Side-chain swaps in a minibinder against a bacterial methyltransferase

The target was a bacterial 5-methyltetrahydrofolate:corrinoid/iron-sulfur protein co-methyltransferase, an enzyme that passes a methyl group from folate to a cobalt cofactor. The site combined exposed loops and neighboring helices with polar residues on the strands.

Target sequence: MKLVGENMNVMSKTLGPAMRERDAGPIRKMAENIASKNVDFIDINLGPARKQGAEMMEWVVKTVNEVTDIPLFLDTSNVEAMEAGLKVVKRDKGKPVINSVSARPERMEALFPLAKTYEAGVVALLLGVDGIPRDENERGILWSELMVKCTEFELAPQDVYVDPIVLPVNTQQNQVQGCTNFMMMFRDIAPGYSSTCGLSNISNGAPEHLRPILNQTYSVILNHLGMESAIVDAFDADLTAFARGGKAEIRDLILKAVNGEDIDTASLSKDMLDYVKTAKLLLGQSLYSDSWLEL

Starting minibinder, 74 residues: MSELLIDLYENLDDLDDDDVEQFAEYIEENFPQFFNDGDDEDSDDGFEDLVSVDDDDAYTLKDWIELYRDRGYF

The two are predicted to dock like this:
Amino acid sequence: MKLVGENMNVMSKTLGPAMRERDAGPIRKMAENIASKNVDFIDINLGPARKQGAEMMEWVVKTVNEVTDIPLFLDTSNVEAMEAGLKVVKRDKGKPVINSVSARPERMEALFPLAKTYEAGVVALLLGVDGIPRDENERGILWSELMVKCTEFELAPQDVYVDPIVLPVNTQQNQVQGCTNFMMMFRDIAPGYSSTCGLSNISNGAPEHLRPILNQTYSVILNHLGMESAIVDAFDADLTAFARGGKAEIRDLILKAVNGEDIDTASLSKDMLDYVKTAKLLLGQSLYSDSWLEL
Amino acid sequence: MSELLIDLYENLDDLDDDDVEQFAEYIEENFPQFFNDGDDEDSDDGFEDLVSVDDDDAYTLKDWIELYRDRGYF
């Protein structure tokens, strides 16, 4: 699985002030730290950036590119800031990626022309005018709408990252099934297309010490179903290990749960049992409770 | 938590500093990885400075709520 580091974010108490004050030190330090984790991309998230967003994106992109050639996701709702980043981003190791284009007409009209003009990839976010899709079928309808635009603007399928929207398991377990079920169809309905998600969203609102096992387990499930990339905490070393083919014994147990195979849980260590219980929770085989590992 | 974001979204024109504080708590609970990114242990710096109710500021609570709606957080 390709990794997109999520940590270059304006909401950071350290990085946000640095971005606004044009203080390069904290930005360079974070870029170096993310790069040391061998991620495939870095997401540069400036949020809404309504005022002076173009100047800020240009400055942040140049500052990050001074310390790493890792390709960038450009992550803002501000179209002028998006274009400003696209004009200056390094391309030596791959295309920049627009994060994101949803199925809202105004977003598609503003951003697909930029993707074509600047030869950029796109995150195709499965969200429309009616808000969050209810299930895998509504996700499929939104994908068909976005795919028409991707074809119209002649985007290569491998440069389009379909994002089915990962939602928190603690409050929206049915939505986790909607995302999972969409990914079960992905290879058939999106042949040759890439994929991504905000993986950390799976564990929003869960106890902080239990968030890593949720993120790691769902990354394994989604990758098995065809998810090729995820936007992740670059500093979760166990998640990186799973993404790079490590922890194969635990991965194989998770996949047994996905396939409905019997697992002799009495023979498992606590650690392995916890991953099996977490896989079953994420698959909807038990109802969410903050104590799911103690049952 | 989705109830907080829905309530803020329904009241975009009447947001105040108490709403900024509630949003800050939501973000710290849901995105702690963005708050543990350095050596800063006394960590009320910067977030309330990042989010304002003043329409003249670059980063308003209204703009953040609209972005979260448009990205499918609620």

One target loop presented Val10, Met11, Ser12 and Lys13, and another ran from Leu46 through Gly47 and Pro48 to the positively charged Arg50 and Lys51. The starting binder laid aromatic side chains against both loops, met the positive charges with aspartates, and reached the target's Asp75 with its own Arg71.

All structures and binding outcomes here were computed, with no affinity measurements behind them. Each variant was made from the baseline, meaning the best design up to that point, and was compared with it. Swaps always name binder residues.

The Ile27→Leu + Asp55→Tyr variant was examined for binding, and the predicted result was a large loss relative to the baseline. Ile27, in the binder's second helix, had rested against target Met11, while the loop residue Asp55 had hydrogen-bonded through its backbone to target Arg50 and Lys51. The variant could not be placed reliably on the target. Removing a negative charge beside that basic loop may have hurt, as may reshaping the contact with Met11.

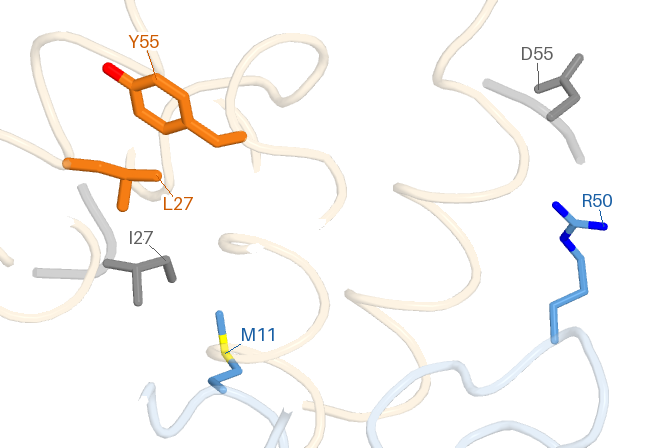
Asp55→Tyr and Ile27→Leu are overlaid on the baseline pose near target Met11 and Arg50, with old side chains gray, new ones orange and target residues blue. These views use one predicted model apiece and draw its polar contacts as dashes; a bond that most other predictions lack is treated as absent in the text.

Introduced into the baseline, Asp55→Glu + Trp64→Leu + Arg71→His severely impaired predicted binding, and no dependable complex emerged. In the binder's third helix, Trp64 had covered target Val10, Met11, Gly47 and Pro48, and Arg71 had formed a salt bridge with target Asp75 and a hydrogen bond to the backbone of Asn99. Leucine offers less surface than tryptophan, and histidine is shorter than arginine and mostly uncharged, so either swap could have mattered more than the conservative one at position 55.

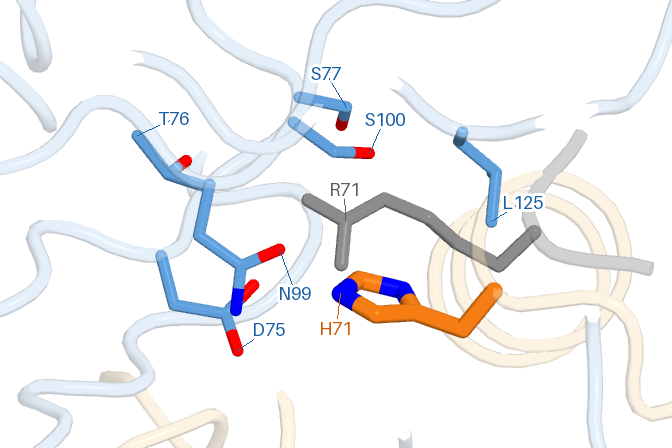
Arg71→His is overlaid on the baseline pose near target Asp75, Ser77 and Asn99.

For modelled binding, Gln33→Arg + Asp37→Leu + Tyr73→Trp was harmful. Binder position 33 exchanged a hydrogen bond to target Glu6 for salt bridges with Glu6 and Asp233 and a hydrogen bond to Ser200, but its new charge lay close to target Arg211. Leu37 touched target Asn7 and held Ser12 through its backbone, without the aspartate's side-chain bonds to Ser12 and Thr14. Position 73 stayed peripheral. Repulsion and lost hydrogen bonds may have outweighed the new salt bridges.

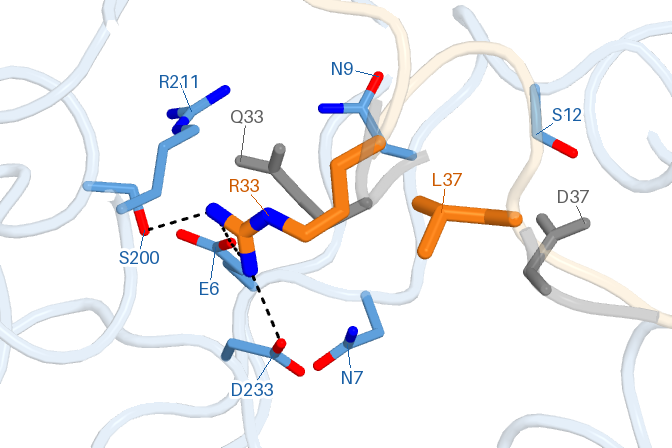
Gln33→Arg and Asp37→Leu are shown with target Glu6, Ser12, Arg211 and Asp233.

In the Asn36→Phe + Asp37→Thr + Asp63→Lys variant, predicted binding was greatly diminished, and the binder's placement became uncertain. Asp63, in the third helix, had lain against target Pro48 and paired with Arg50, so a lysine there would probably have faced a like charge. The loop swaps also altered the side chain that bonded to target Ser12 and Thr14, and put a ring where Asn36 had only grazed target Glu208.

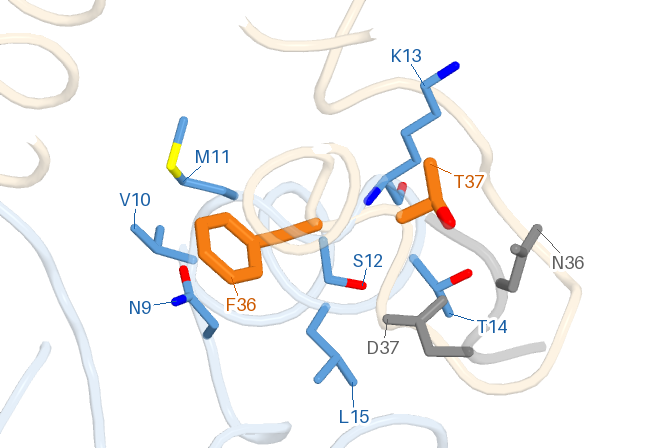
Asp37→Thr and Asn36→Phe are overlaid on the baseline pose beside target Ser12, Lys13 and Thr14.

Computationally, the binder carrying Asp49→Gln + Asp63→Tyr bound much less favorably than the baseline, with no trustworthy arrangement on the target. Asp49 had barely reached target Arg20, which made the removal of Asp63's salt bridge to target Arg50 the likelier cause. A tyrosine might also have been too bulky there.

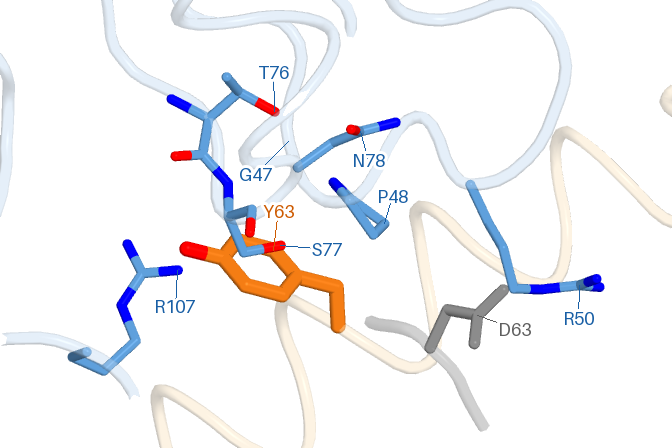
Asp63→Tyr is overlaid on the baseline pose near target Gly47, Pro48 and Arg50.

For predicted binding, Asp49→Glu + Ala58→Ile + Tyr59→Met was detrimental. Glu49 made no lasting contact, while Ile58 kept its backbone bond to target Arg50 and added packing against Lys51 and Met56. Met59 retained the tyrosine's contacts with target Val10, Pro48 and Ala49 and also reached Met56, but lacked the hydroxyl that had bonded to the Leu46 backbone. Nearby, binder Leu50 shifted from target Met11 to Pro17. The added contacts apparently did not repay these losses.

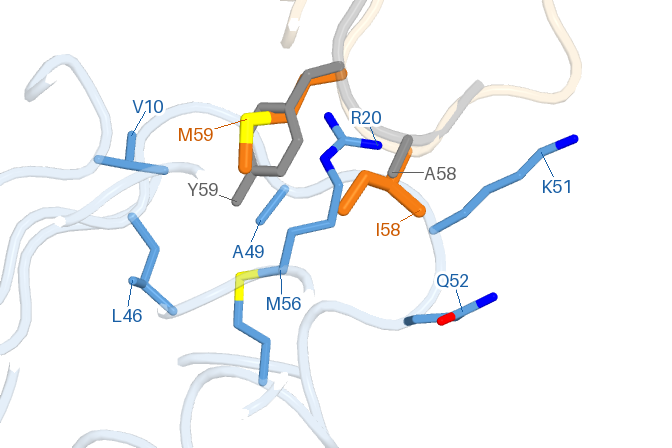
Tyr59→Met and Ala58→Ile are shown with target Val10, Leu46, Lys51 and Met56.

When Asn30→Leu + Asp57→Asn was examined, the computed result was approximate parity with the baseline. Leu30, in the second helix, lost the asparagine's hydrogen bond to target Gly205 but kept the packing against Asn204 and the backbone bond to Arg211. Asn57 preserved a backbone bond to target Arg50. Both positions may have tolerated change because they worked partly through the main chain. The variant was not carried forward.

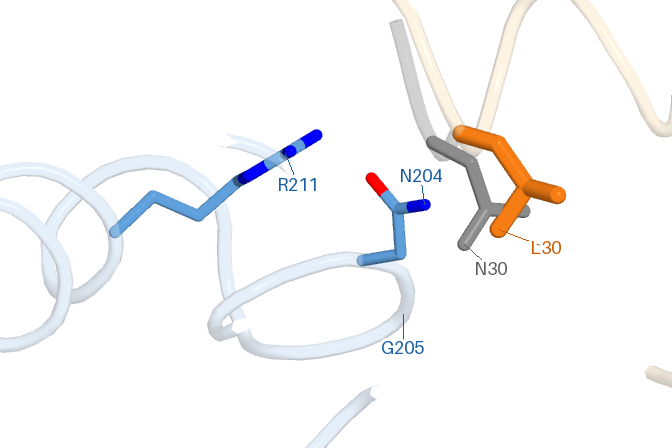
Asn30→Leu is shown with target Asn204, Gly205 and Arg211.

Placed in the baseline, Leu50→Thr + Phe74→Lys sharply weakened modelled binding and left no credible pose. The loop residue Leu50 had nestled against target Met11, Gly16 and Arg20, a surface that the smaller, more polar threonine would probably cover poorly. Phe74 had only brushed target Ile132, although a cost from the new lysine could not be excluded.

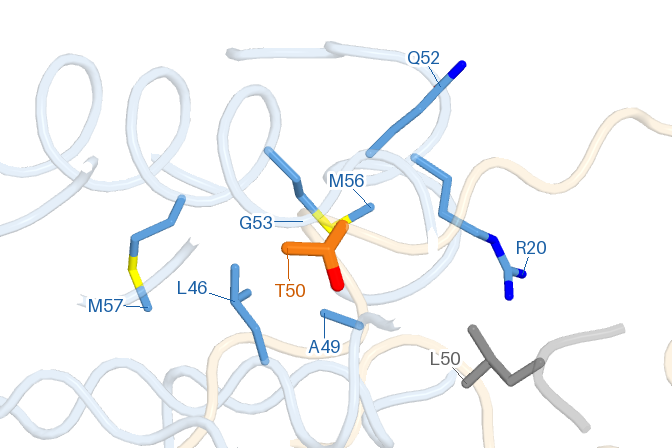
Leu50→Thr is overlaid on the baseline pose near target Arg20, Leu46 and Met56.

For binding to the target, Ala58→Asp + Tyr73→Leu + Phe74→Trp was predicted to be harmful. The binder's tail gained contacts, with Leu73 against target Leu167 and Pro168, and Trp74 against target Asn45 while its backbone bonded to Asn201. Asp58, however, lost the alanine's backbone bond to target Arg50 and scarcely engaged Arg50 or Lys51. A complementary charge seemingly achieved little without suitable loop geometry.

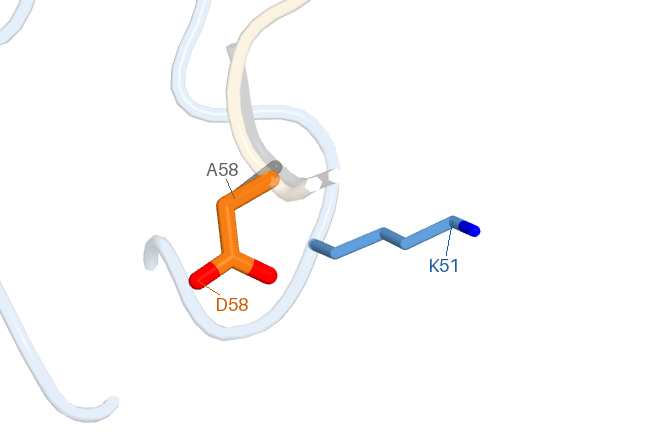
Ala58→Asp is shown with target Lys51.

With Asp63→Glu + Arg71→Ile + Phe74→Leu, expected binding was greatly diminished, and the complex could not be modelled with confidence. Isoleucine could not reproduce Arg71's polar bonds to target Asp75 and Asn99. Glu63 kept its charge, though its extra length might have disturbed the pairing with target Arg50, and position 74 had been marginal. The starting design remained the baseline.

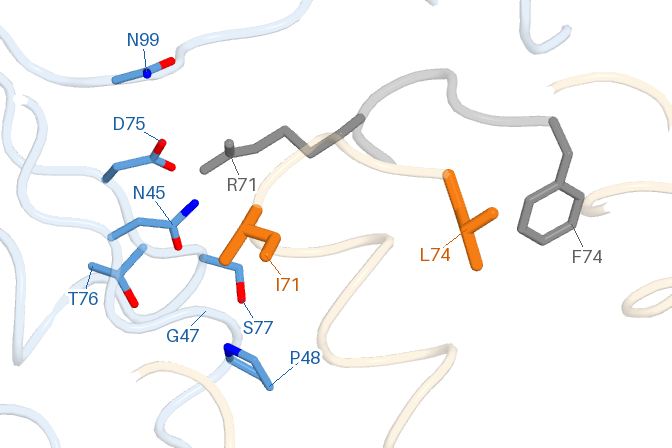
Arg71→Ile and Phe74→Leu are overlaid on the baseline pose near target Asn45, Asp75 and Asn99.

Computationally, the binder carrying Phe35→Val + Leu67→Tyr bound far more favorably than the baseline. Tyr67, in the third helix, kept the leucine's packing on target Gly47 and Pro48, touched Ser77, and hydrogen-bonded to the strand residues Asn45 and Asp75. Val35 lay against target Lys13 as the phenylalanine had. Elsewhere, binder Asn36 bonded to target Lys13 and binder Asp39 paired with target Lys29, although Ala58 lost its backbone bond. Tyrosine plausibly helped by adding polar bonds while preserving packing, but neither swap was tested alone. This variant became the baseline.

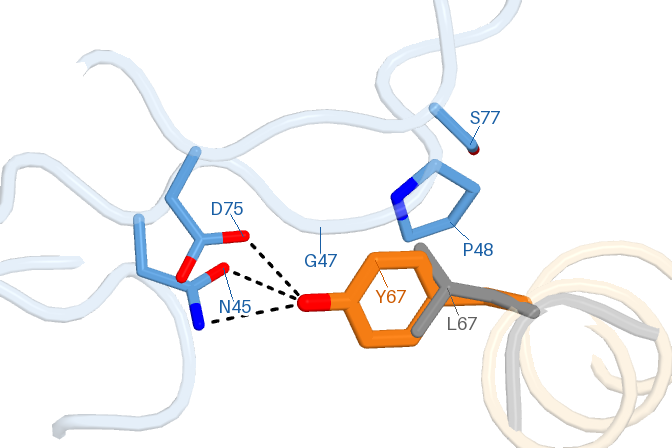
Leu67→Tyr is shown with target Asn45, Gly47, Pro48, Asp75 and Ser77.

For predicted binding, Tyr26→Glu + Asp39→Phe + Tyr68→Phe was beneficial. Loop position 39 gave up its salt bridge with target Lys29 and instead settled against the target's helical residues Thr14, Leu15, Pro26, Lys29 and Met30. That patch, including the lysine's hydrocarbon stem, offered nonpolar surface suited to a ring. Position 26 made no steady contact before or after, and position 68 still only skimmed target Met11, so Phe39 was the likeliest contributor. All three swaps passed into the new baseline.

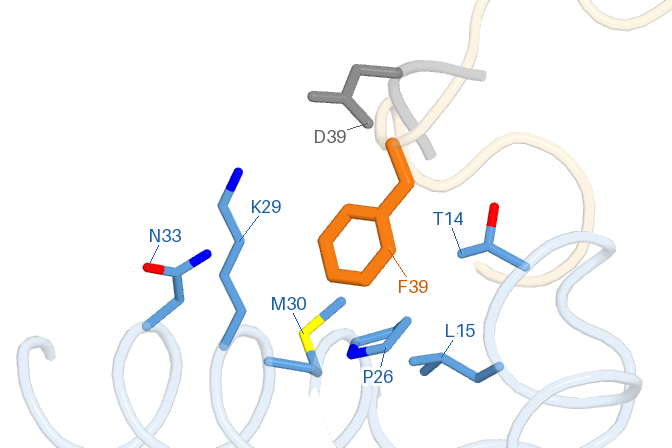
Asp39→Phe is shown with target Thr14, Leu15, Pro26, Lys29 and Met30.

The Phe31→Val + Tyr67→Ala variant was examined next, and the prediction was a large loss relative to the baseline. Ala67 still touched target Pro48 but lost Gly47 and the hydrogen bonds to Asn45 and Asp75. Val31 no longer covered target Met11 as the phenylalanine had. This fitted an important role for Tyr67, although two rings had been removed together.

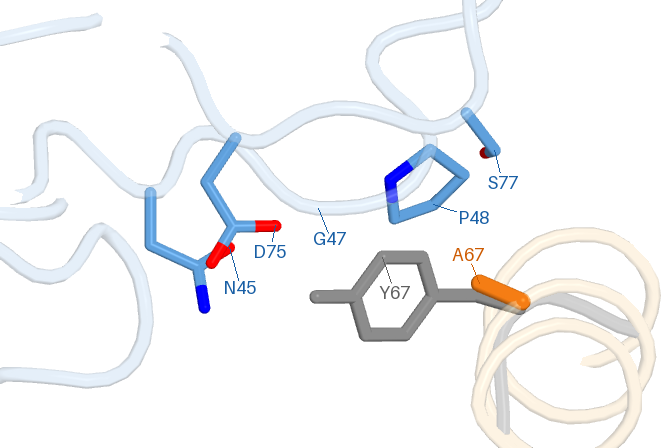
Tyr67→Ala is shown with target Asn45, Gly47, Pro48 and Asp75.

Swapped into the baseline, Gln33→Lys + Tyr67→Asn + Phe68→Val severely impaired computed binding, and no reliable placement was found. Asparagine can form hydrogen bonds, but it was probably too short to reach target Asn45 and Asp75 from position 67. Gln33 and Phe68 had made only glancing contacts, though Lys33 might have been repelled by target Arg211.

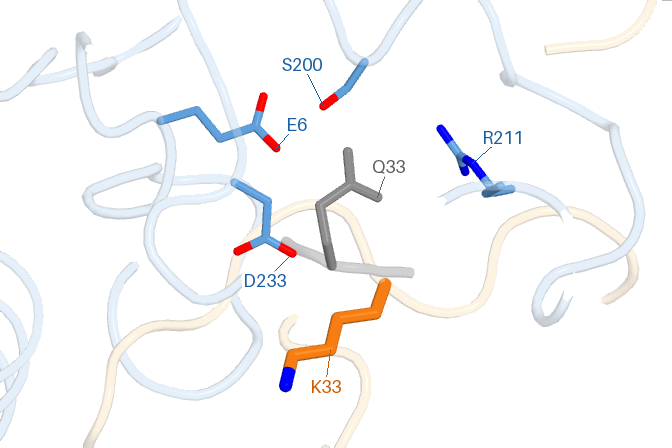
Gln33→Lys is overlaid on the baseline pose near target Glu6, Ser200, Arg211 and Asp233.

For modelled binding, Asn36→Gln + Asp40→Tyr was harmful. Gln36 lost the hydrogen bond to target Lys13. Whereas Asp40 had hardly touched target Thr14, Tyr40 bonded to the backbone of target Pro26 and packed on the same patch that Phe39 covered in the baseline. Meanwhile, binder Asn30 lost its hold on target Asn204, Gly205 and Arg211. Another ring for a patch already served may have added little while displacing contacts elsewhere, and the baseline was retained.

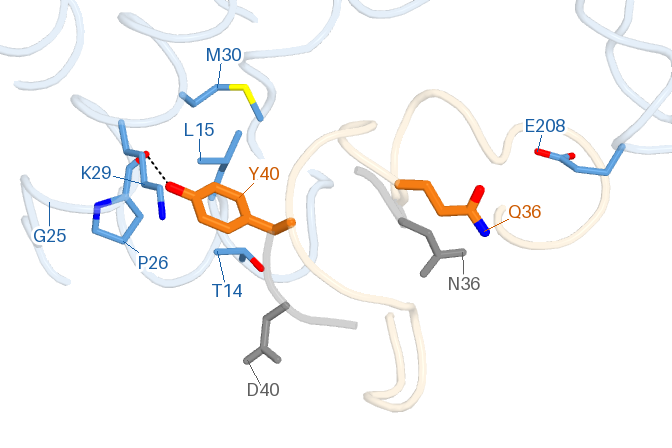
Asp40→Tyr and Asn36→Gln are shown near target Leu15, Pro26, Met30 and Glu208, with the baseline binder overlaid on the variant's pose.

The best design overall carried Tyr26→Glu + Phe35→Val + Asp39→Phe + Leu67→Tyr + Tyr68→Phe. It was predicted to bind far better than the starting design, through a confidently modelled interface.

Final sequence: MSELLIDLYENLDDLDDDDVEQFAEEIEENFPQFVNDGFDEDSDDGFEDLVSVDDDDAYTLKDWIEYFRDRGYF

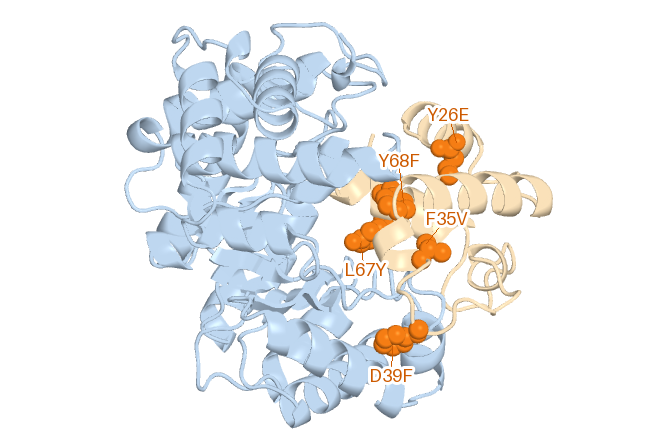
The whole final complex is shown with the target pale blue, the binder pale orange and the side chains that differ from the start as orange spheres.

Because every variant combined swaps, the preferences of single positions remained inferences. The predictions favored a third helix with Trp64 spanning the target's Val10–Met11 and Gly47–Pro48 segments, Asp63 opposite target Arg50, and Tyr67 and Arg71 both reaching target Asp75. In the binder's loops, they favored Phe39 on the target patch around Leu15 and Met30, and Phe31, Phe34 and Phe47 around target Met11, although the last two were never varied. They also favored keeping Tyr59 for its ring and hydroxyl, a nonpolar Leu50, small hydrogen-bonding residues at 36 and 37, and acidic residues at 55 and 56 beside target Arg50 and Lys51. The changes to avoid, on the same predictions, were shrinking the aromatic anchors, removing the charges at 63 or 71, placing a positive charge near target Arg211, and adding bulk at the expense of established hydrogen bonds.